The target is the twitching motility protein PilT.

Target sequence: MVQILAGEKGVGKTKRLIAMANEASKEAKGCVVFIDDDNSRMYDLHYSVRFVDTPKFIMESPQVFKGFVCGILSQNNDIEKVYIDGLNYIMEKINNSEFTEFICQLNDISKETETDFTMIISRKQEELPSEIHPYIIS

Starting nanobody, numbered sequentially along the chain: QVQLVESGGGLVQAGGSLRLSCAASGSISSINIFGWYRQAPGKQRDFLAVIFIDGSTVYADSVKGRFTISRDNAKNTAYLQMNSLKVEDTAVYYCAAVLLDYSVRAYWGQGTQVTVSS

Backbone model:
Amino acid sequence: MVQILAGEKGVGKTKRLIAMANEASKEAKGCVVFIDDDNSRMYDLHYSVRFVDTPKFIMESPQVFKGFVCGILSQNNDIEKVYIDGLNYIMEKINNSEFTEFICQLNDISKETETDFTMIISRKQEELPSEIHPYIIS
Amino acid sequence: QVQLVESGGGLVQAGGSLRLSCAASGSISSINIFGWYRQAPGKQRDFLAVIFIDGSTVYADSVKGRFTISRDNAKNTAYLQMNSLKVEDTAVYYCAAVLLDYSVRAYWGQGTQVTVSS
Repeated sequence: MVQILAGEKGVGKTKRLIAMANEASKEAKGCVVFIDDDNSRMYDLHYSVRFVDTPKFIMESPQVFKGFVCGILSQNNDIEKVYIDGLNYIMEKINNSEFTEFICQLNDISKETETDFTMIISRKQEELPSEIHPYIIS
Repeated sequence: QVQLVESGGGLVQAGGSLRLSCAASGSISSINIFGWYRQAPGKQRDFLAVIFIDGSTVYADSVKGRFTISRDNAKNTAYLQMNSLKVEDTAVYYCAAVLLDYSVRAYWGQGTQVTVSS
């Protein structure tokens, strides 16, 4: 399942995403992963949440980021939930059609691997393509 | 612990070709991603290309059709074939690698100078 926390940066979505990851780690039978390009986040995460400090070059394109995520998932079948922040650089470089394709590709990965993705998108809901609105949870 | 060493840089005339190599050594598990970047004096580091462990590739638009990334998994080595070189390709070229594990860390080489003369 893919879920999106949409809205402008600075309105508390990072704190909400961290809270969701921490809650999931208490109930998960498998691994919970938190992906971000800002390693200061790891101090707010429960110790059982696996923090992935993503190198900046991974955040340069949606295709590179997708391949990175697939690499992580192929290494460990126990990953059941992935929480993603730090996508701003990708989002600044792509149009709505490319964004829709990116979300559709993540949804395909989610189904194939039985992994839940929850991610922050720093755009207002009304600025996002209608095709992805069913994934928005805020 | 992984070390990356770039080689193959040097002086070349515009229109020429160079092949860069990036050899990884040390306590190596599987390398998920090799990448090539460059930095011209006074500019930010630019993305060029990445290659994944399965051989799939992503290129920056500025180098599509001129540069080809490849890898040899048995040698833990990546290559960048650069054709039709232009003066604006003059830069220090850096290799990067990411291992296939949870403890994702980027490893960078020290760089190799490429100079394209008119």

All structures and binding changes described here are computed predictions, and none has been confirmed by measurement.

## Mutant 1

How is Ile33Leu/Val50Leu expected to bind relative to the starting design?

Binding is predicted to be impaired, so the starting design remains the incumbent, the best so far. Both substitutions, in the binder's CDR1 and CDR2 loops respectively, keep a hydrophobic side chain. Neither design can be placed reliably on the target, so contacts offer no explanation.

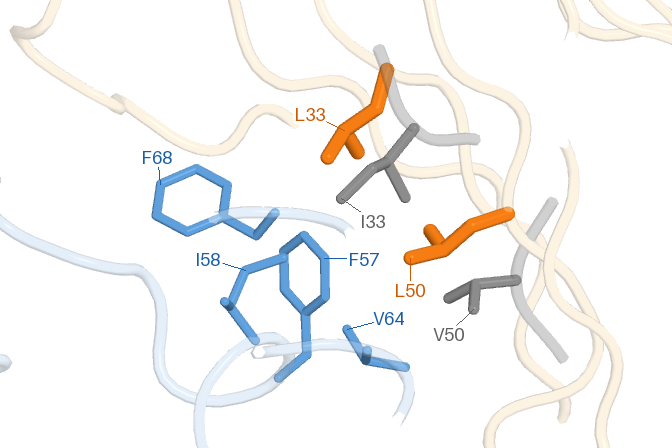
Ile33Leu/Val50Leu, with old side chains in gray, new ones in orange, and target Phe57, Ile58, Val64 and Phe68 in blue. Here and below, any dashes link polar atoms that lie close in one sampled model; a bond that most other predictions lack is treated as absent in the text.

## Mutant 2

What does Ile33Asn/Leu100Ala do to binding?

It impairs predicted binding and is dropped. The binder gives up hydrophobic surface in both CDR1 and CDR3, which may matter, but how it sits on the target remains uncertain.

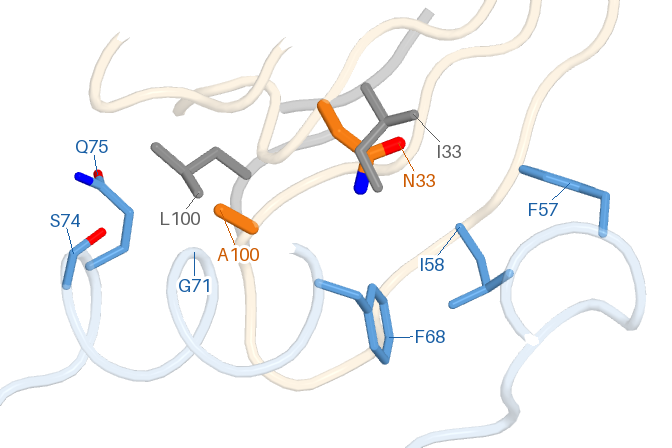
Ile33Asn/Leu100Ala with target Phe57, Ile58, Phe68, Gly71, Ser74 and Gln75.

## Mutant 3

Would Tyr102Glu be preferred over the incumbent for engaging the target?

Yes, it is predicted to bind far better, and it becomes the incumbent. With an acid replacing an aromatic ring in CDR3, the binder now adopts a definite position on the target. Yet its Glu102 makes no lasting contact there, so direct interactions do not explain the gain. The substitution may instead favor a different arrangement of the loop.

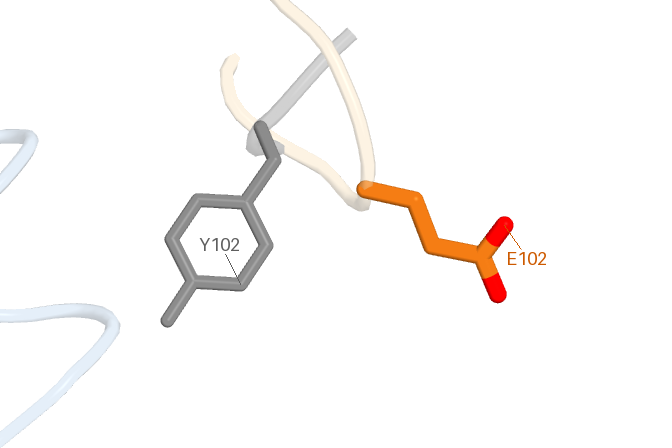
Tyr102Glu, with the old binder laid onto the new pose and no target residue near enough to draw.

## Mutant 4

What happens to binding in the Ile33Ala mutant?

It is expected to fall sharply, so Ile33 stays. In the incumbent, this CDR1 residue rests against target Phe68, a natural pairing of an aliphatic side chain with an aromatic ring. Alanine seems too short to reach. Binder Leu100 also shifts from target Phe68 to Gln75, and a new contact between binder Phe47 and target Glu60 does not compensate.

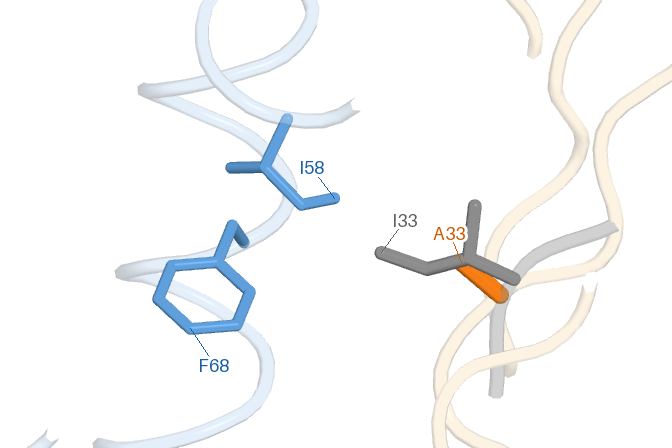
Ile33Ala with target Ile58 and Phe68.

## Mutant 5

Is Ile33Val a neutral change as far as binding goes?

No, it is predicted to be strongly detrimental, and the incumbent stands. Valine is only one carbon smaller, but it meets target Phe57 instead of Phe68. Binder Val50 also picks up target Phe57, while binder Leu100 and Phe47 shift as in the alanine mutant. Being hydrophobic is apparently not enough at position 33, where reach and shape seem to count.

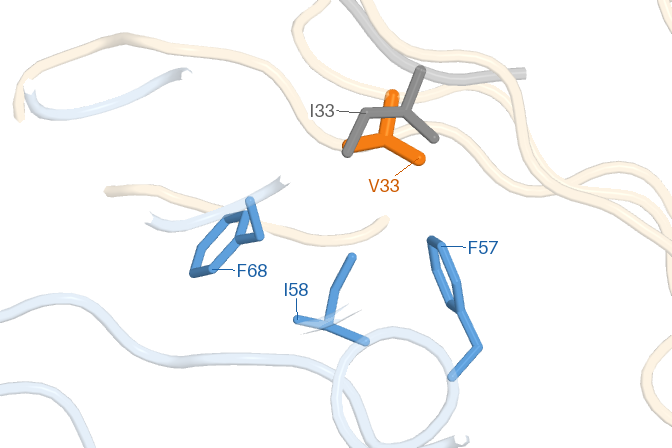
Ile33Val with target Phe57, Ile58 and Phe68.

## Mutant 6

Would Ile33Asn/Ala106Leu help or hurt the interaction?

It hurts the modelled interaction badly and is discarded. The incumbent sets Ile33 against target Phe68, and its CDR3 residue Ala106 against target Pro55 and Phe57, whereas the mutant has no dependable placement. A polar amide plausibly suits the target's Phe68 ring poorly, but the two substitutions cannot be judged separately.

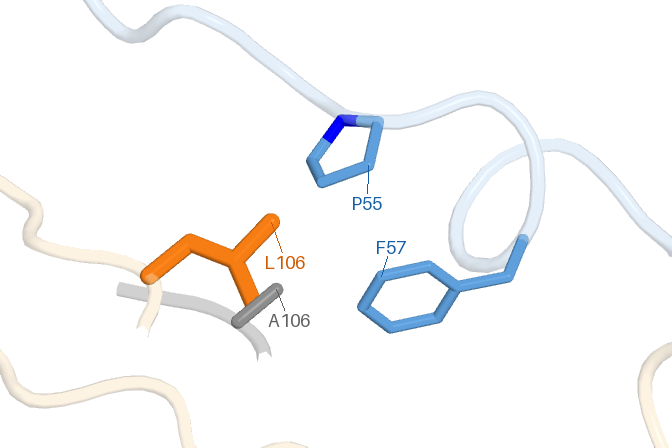
Ala106Leu with target Pro55 and Phe57.

## Mutant 7

How is Leu100Asp/Ala106Val expected to compare with the incumbent?

Its predicted binding is greatly impaired, so neither substitution is kept. Binder Leu100 had lain against target Phe68 and Gly71, and binder Ala106 against target Pro55 and Phe57. The mutant no longer docks convincingly. Burying a charge on that nonpolar stretch of target helix could be costly, though the branched valine may contribute too.

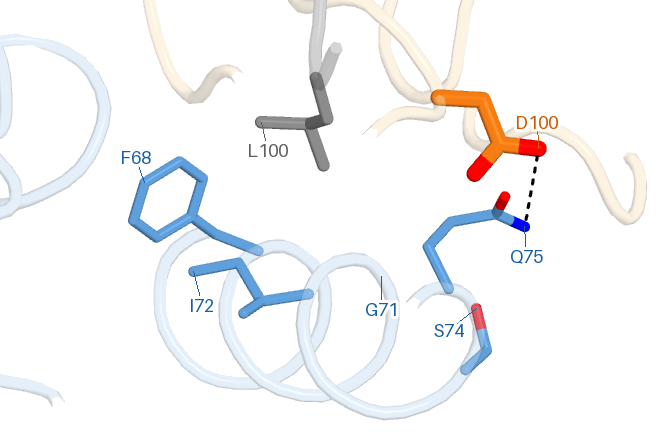
Leu100Asp with target Phe68, Gly71, Ile72, Ser74 and Gln75.

## Mutant 8

What does Leu99Ile/Ala106Ser do to binding?

It improves predicted binding, and both CDR3 substitutions join Tyr102Glu in the incumbent. Binder position 99 has no persistent target partner before or after, and Ser106 touches target Pro55 and Phe57 just as alanine did. A small hydroxyl appears to be tolerated there, but these unchanged contacts leave the gain unexplained.

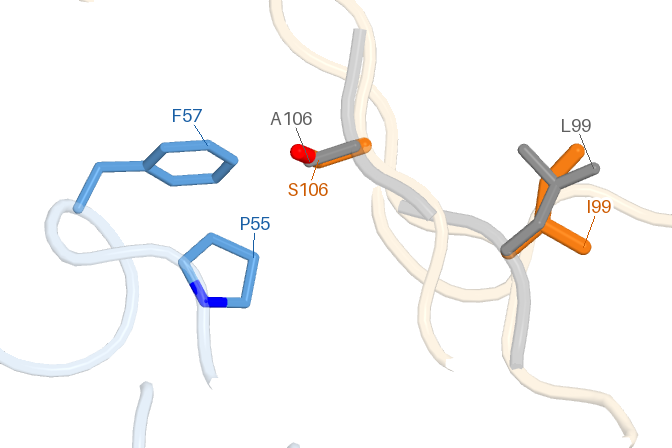
Leu99Ile/Ala106Ser with target Pro55 and Phe57.

## Mutant 9

Would Val104Lys/Ser106Lys be preferred over the incumbent?

No, the incumbent is predicted to bind far better and is retained. Its Val104 lies against target Pro55 and Phe68, and its Ser106 against target Pro55 and Phe57. With two lysines in CDR3, no clear binding mode emerges. Those target rings probably offer too little in return for stripping water from charged groups.

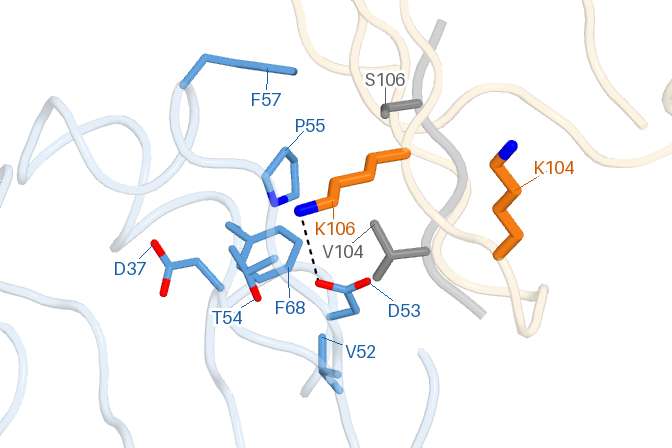
Val104Lys/Ser106Lys with target residues including Val52, Asp53, Pro55, Phe57 and Phe68.

## Mutant 10

What happens to binding with Phe52Leu/Ala96Asp?

It is expected to drop steeply, leaving the incumbent in place. Binder Phe52 in CDR2 had covered target Val64 and Gly67, and binder Ala96 in CDR3 had touched target Phe57. The mutant cannot be positioned with confidence. Losing a flat ring over the helix or pushing a carboxylate against a phenylalanine could each be responsible.

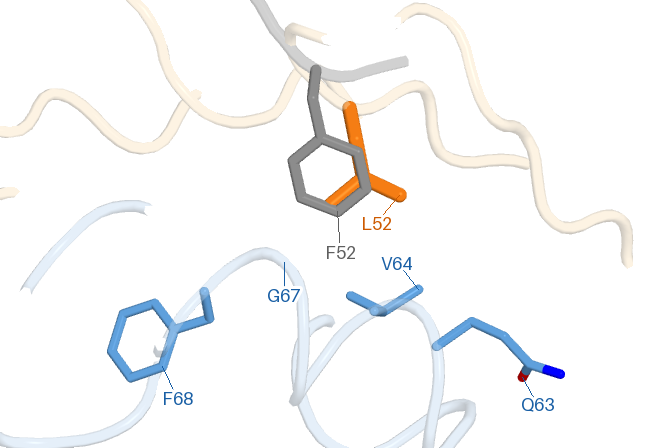
Phe52Leu with target Gln63, Val64, Gly67 and Phe68.

## Mutant 11

Is Val58Phe/Val98Leu neutral for binding?

No, it is computed to be very detrimental and is set aside. In the binder's CDR2, Phe58 keeps target Gln63 and Val64 and adds Ser61. In its CDR3, Leu98 keeps target Phe57 and Ile58 and adds Pro55 and Phe68. Binder Tyr37 and Phe47 also reach target Glu60.

However, binder Ile33 loses target Phe68. The extra bulk may displace a better fit, even though the new side chains touch more of the target.

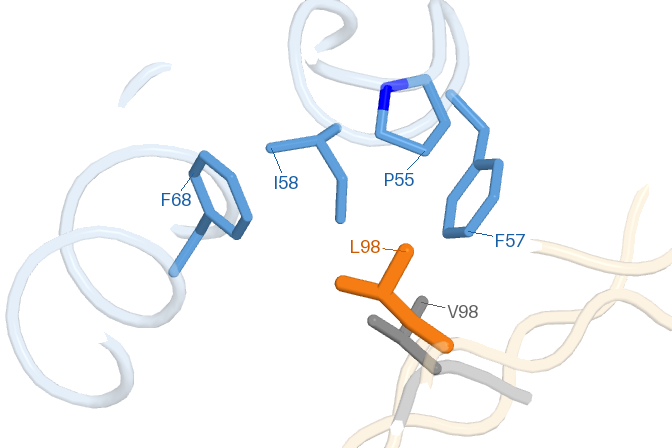
Val98Leu with target Pro55, Phe57, Ile58 and Phe68.

## Mutant 12

Would Ile33Val/Val50Arg help or hurt?

It is predicted to hurt binding severely, so the incumbent holds. Binder Ile33 and Val50 had contacted target Phe68 and Val64 respectively, and the mutant's placement is now unresolved. A long, charged arginine seems a poor partner for a valine, but Ile33Val was already very damaging alone, so the arginine's share is unknown.

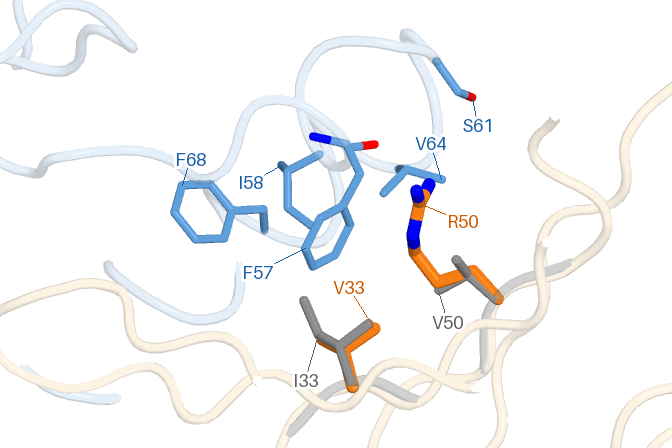
Ile33Val/Val50Arg laid onto the earlier design's pose, with target Phe57, Ile58, Ser61, Val64 and Phe68.

## Mutant 13

What is the expected outcome of Phe52Val/Ser103Gly relative to the incumbent?

Predicted binding is much weaker, and the pair is dropped. Binder Val52 still touches target Gly67 but no longer spans to Val64, and binder Gly103 loses serine's glancing contact with target Arg50. Elsewhere, binder Ser30 gains a hydrogen bond to target Gln75, while binder Val98, Leu100 and Ser106 leave target Ile58, Phe68 and Phe57 respectively. Poorer coverage of the helix and a more flexible CDR3 are both plausible causes.

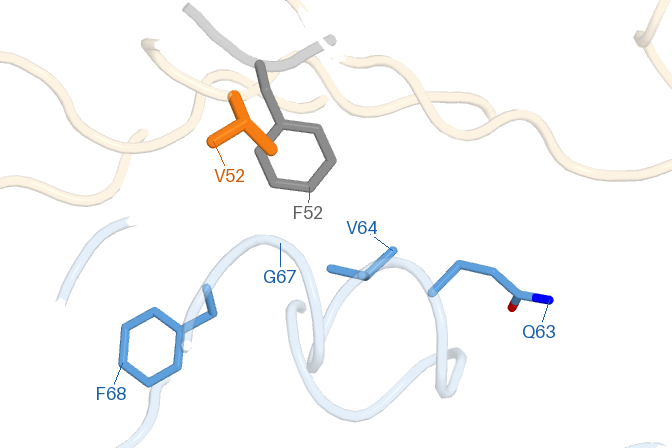
Phe52Val with target Gln63, Val64, Gly67 and Phe68.

## Mutant 14

How does Asn32Ile/Ser106Trp affect binding?

It improves binding in the prediction, and this mutant becomes the incumbent. In CDR1, binder Asn32 only grazed target Gln75, whereas Ile32 settles against target Phe68 and Gly71. Binder Trp106 keeps target Pro55 and Phe57 and extends to Asp53. Both substitutions bring nonpolar surface to the target's rings, so either could supply the gain.

The surroundings adjust too. Binder Ser30 forms a hydrogen bond to target Gln75, binder Phe47 moves from target Val64 to Glu60, and binder Val98 trades target Ile58 for Phe68, which binder Leu100 releases.

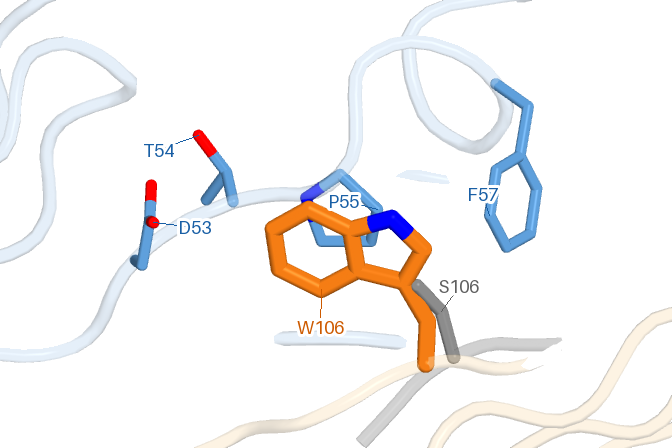
Ser106Trp with target Asp53, Thr54, Pro55 and Phe57.

## Mutant 15

Would Leu100Gln be preferred for engaging the target?

No, the two designs are predicted to bind about equally, so the incumbent keeps Leu100. Glutamine touches target Ile72 and Gln75 just as leucine does, and binder Val104 gains a contact with target Ile72. This partly polar spot seems to accept an uncharged amide as readily as a hydrocarbon.

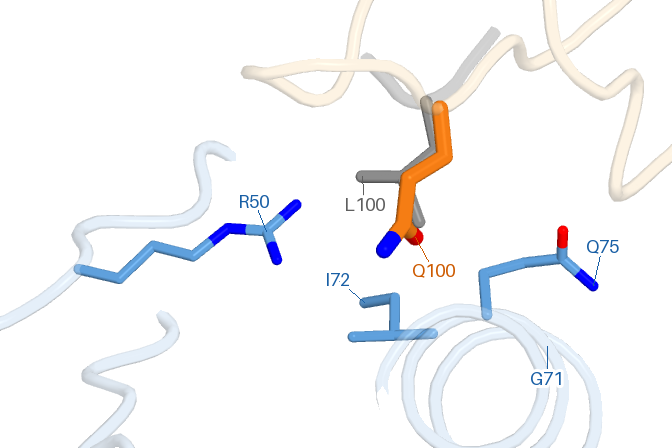
Leu100Gln with target Arg50, Gly71, Ile72 and Gln75.

## Mutant 16

What happens to binding in the Ile33Leu/Ile53Glu mutant?

It is expected to go down a long way, and the incumbent is unchanged. Binder Leu33 meets target Ile58 instead of Phe68, while binder Phe47 and Val98 regain target Val64 and Ile58 respectively. In CDR2, binder Ile53 only brushed target Ser74 and Gln75, and Glu53 brushes just the latter. The altered branching at position 33 is a reasonable suspect, though the new charge cannot be excluded.

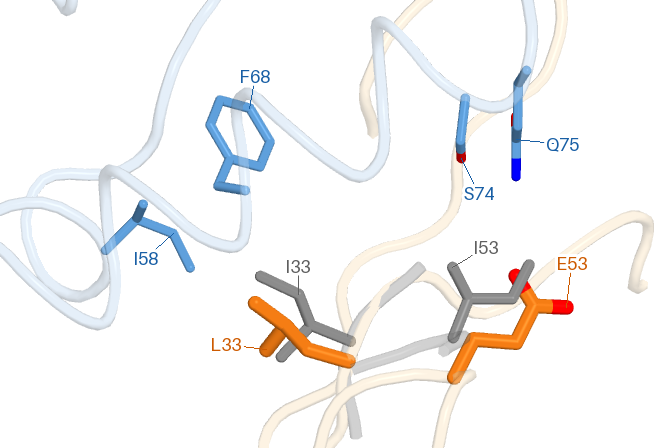
Ile33Leu/Ile53Glu with target Ile58, Phe68, Ser74 and Gln75.

## Mutant 17

Is Phe52Ala/Asp101Asn a neutral change?

No, it is highly detrimental to predicted binding and is not kept. Binder Ala52 retains target Gly67 but loses Val64, as valine did. In CDR3, Asn101 lacks the backbone hydrogen bond that Asp101 made to target Arg50. Either loss may matter. A new salt bridge from binder Asp54 to target Lys66 does not make up the difference, nor do new contacts from binder Ile33 and Val98 to target Ile58.

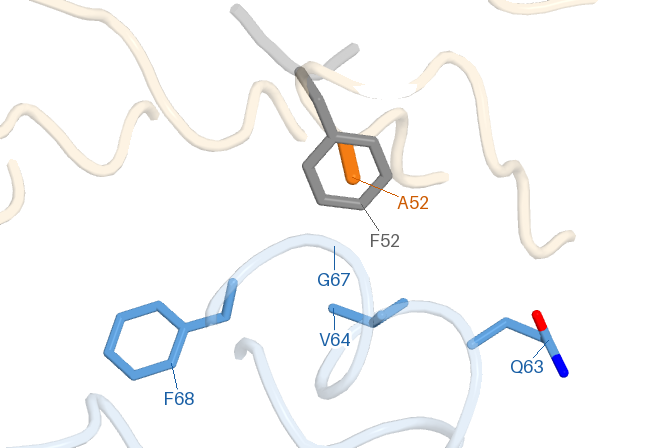
Phe52Ala with target Gln63, Val64, Gly67 and Phe68.

## Which design comes out best?

Mutant 14 does, carrying Asn32Ile/Leu99Ile/Tyr102Glu/Ala106Trp relative to the start. It is predicted to bind far better than the starting design, with a confidently modelled interface.

Final sequence: QVQLVESGGGLVQAGGSLRLSCAASGSISSIIIFGWYRQAPGKQRDFLAVIFIDGSTVYADSVKGRFTISRDNAKNTAYLQMNSLKVEDTAVYYCAAVILDESVRWYWGQGTQVTVSS

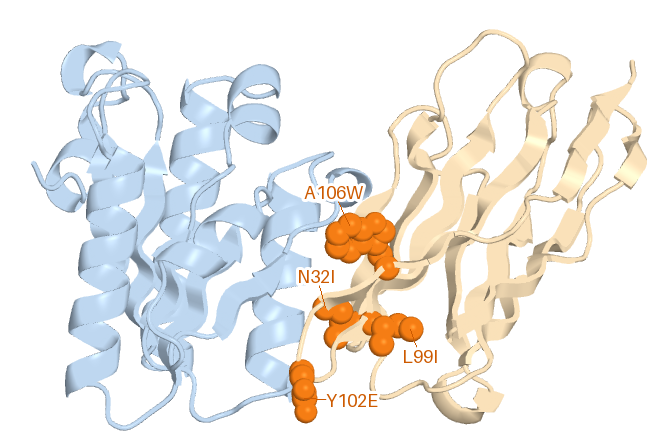
The final complex, with the target in pale blue, the binder in pale orange, and side chains that differ from the start as orange spheres.

## What does this target want from a binder?

The predictions favor closely fitted nonpolar side chains around the target's Phe57, Val64 and Phe68. Target Phe57 is met by binder Ala96, Val98 and Trp106, along with framework Trp108 and Tyr37, which also hydrogen bonds to its backbone. Target Phe68 takes the binder's branched Ile32, Ile33, Val98 and Val104. Isoleucine at 33 has the clearest support, since either alanine or valine alone sharply weakens predicted binding. Target Val64 is covered by binder Val50, Val58 and Phe52, and every mutant lacking that ring fares far worse, though each has a second substitution.

Polar residues have their places too. Binder Ser30 and Asp101 make hydrogen bonds to target Gln75 and Arg50 respectively, and binder position 100 accepts glutamine. Glutamate is strongly favored over tyrosine at binder position 102, despite having no stable partner.

The predictions argue against trimming binder positions 33 and 52, enlarging 58 and 98 together, or placing charges at the packing positions 50, 96, 100, 104 and 106. Apart from position 33, these cautions rest on paired substitutions.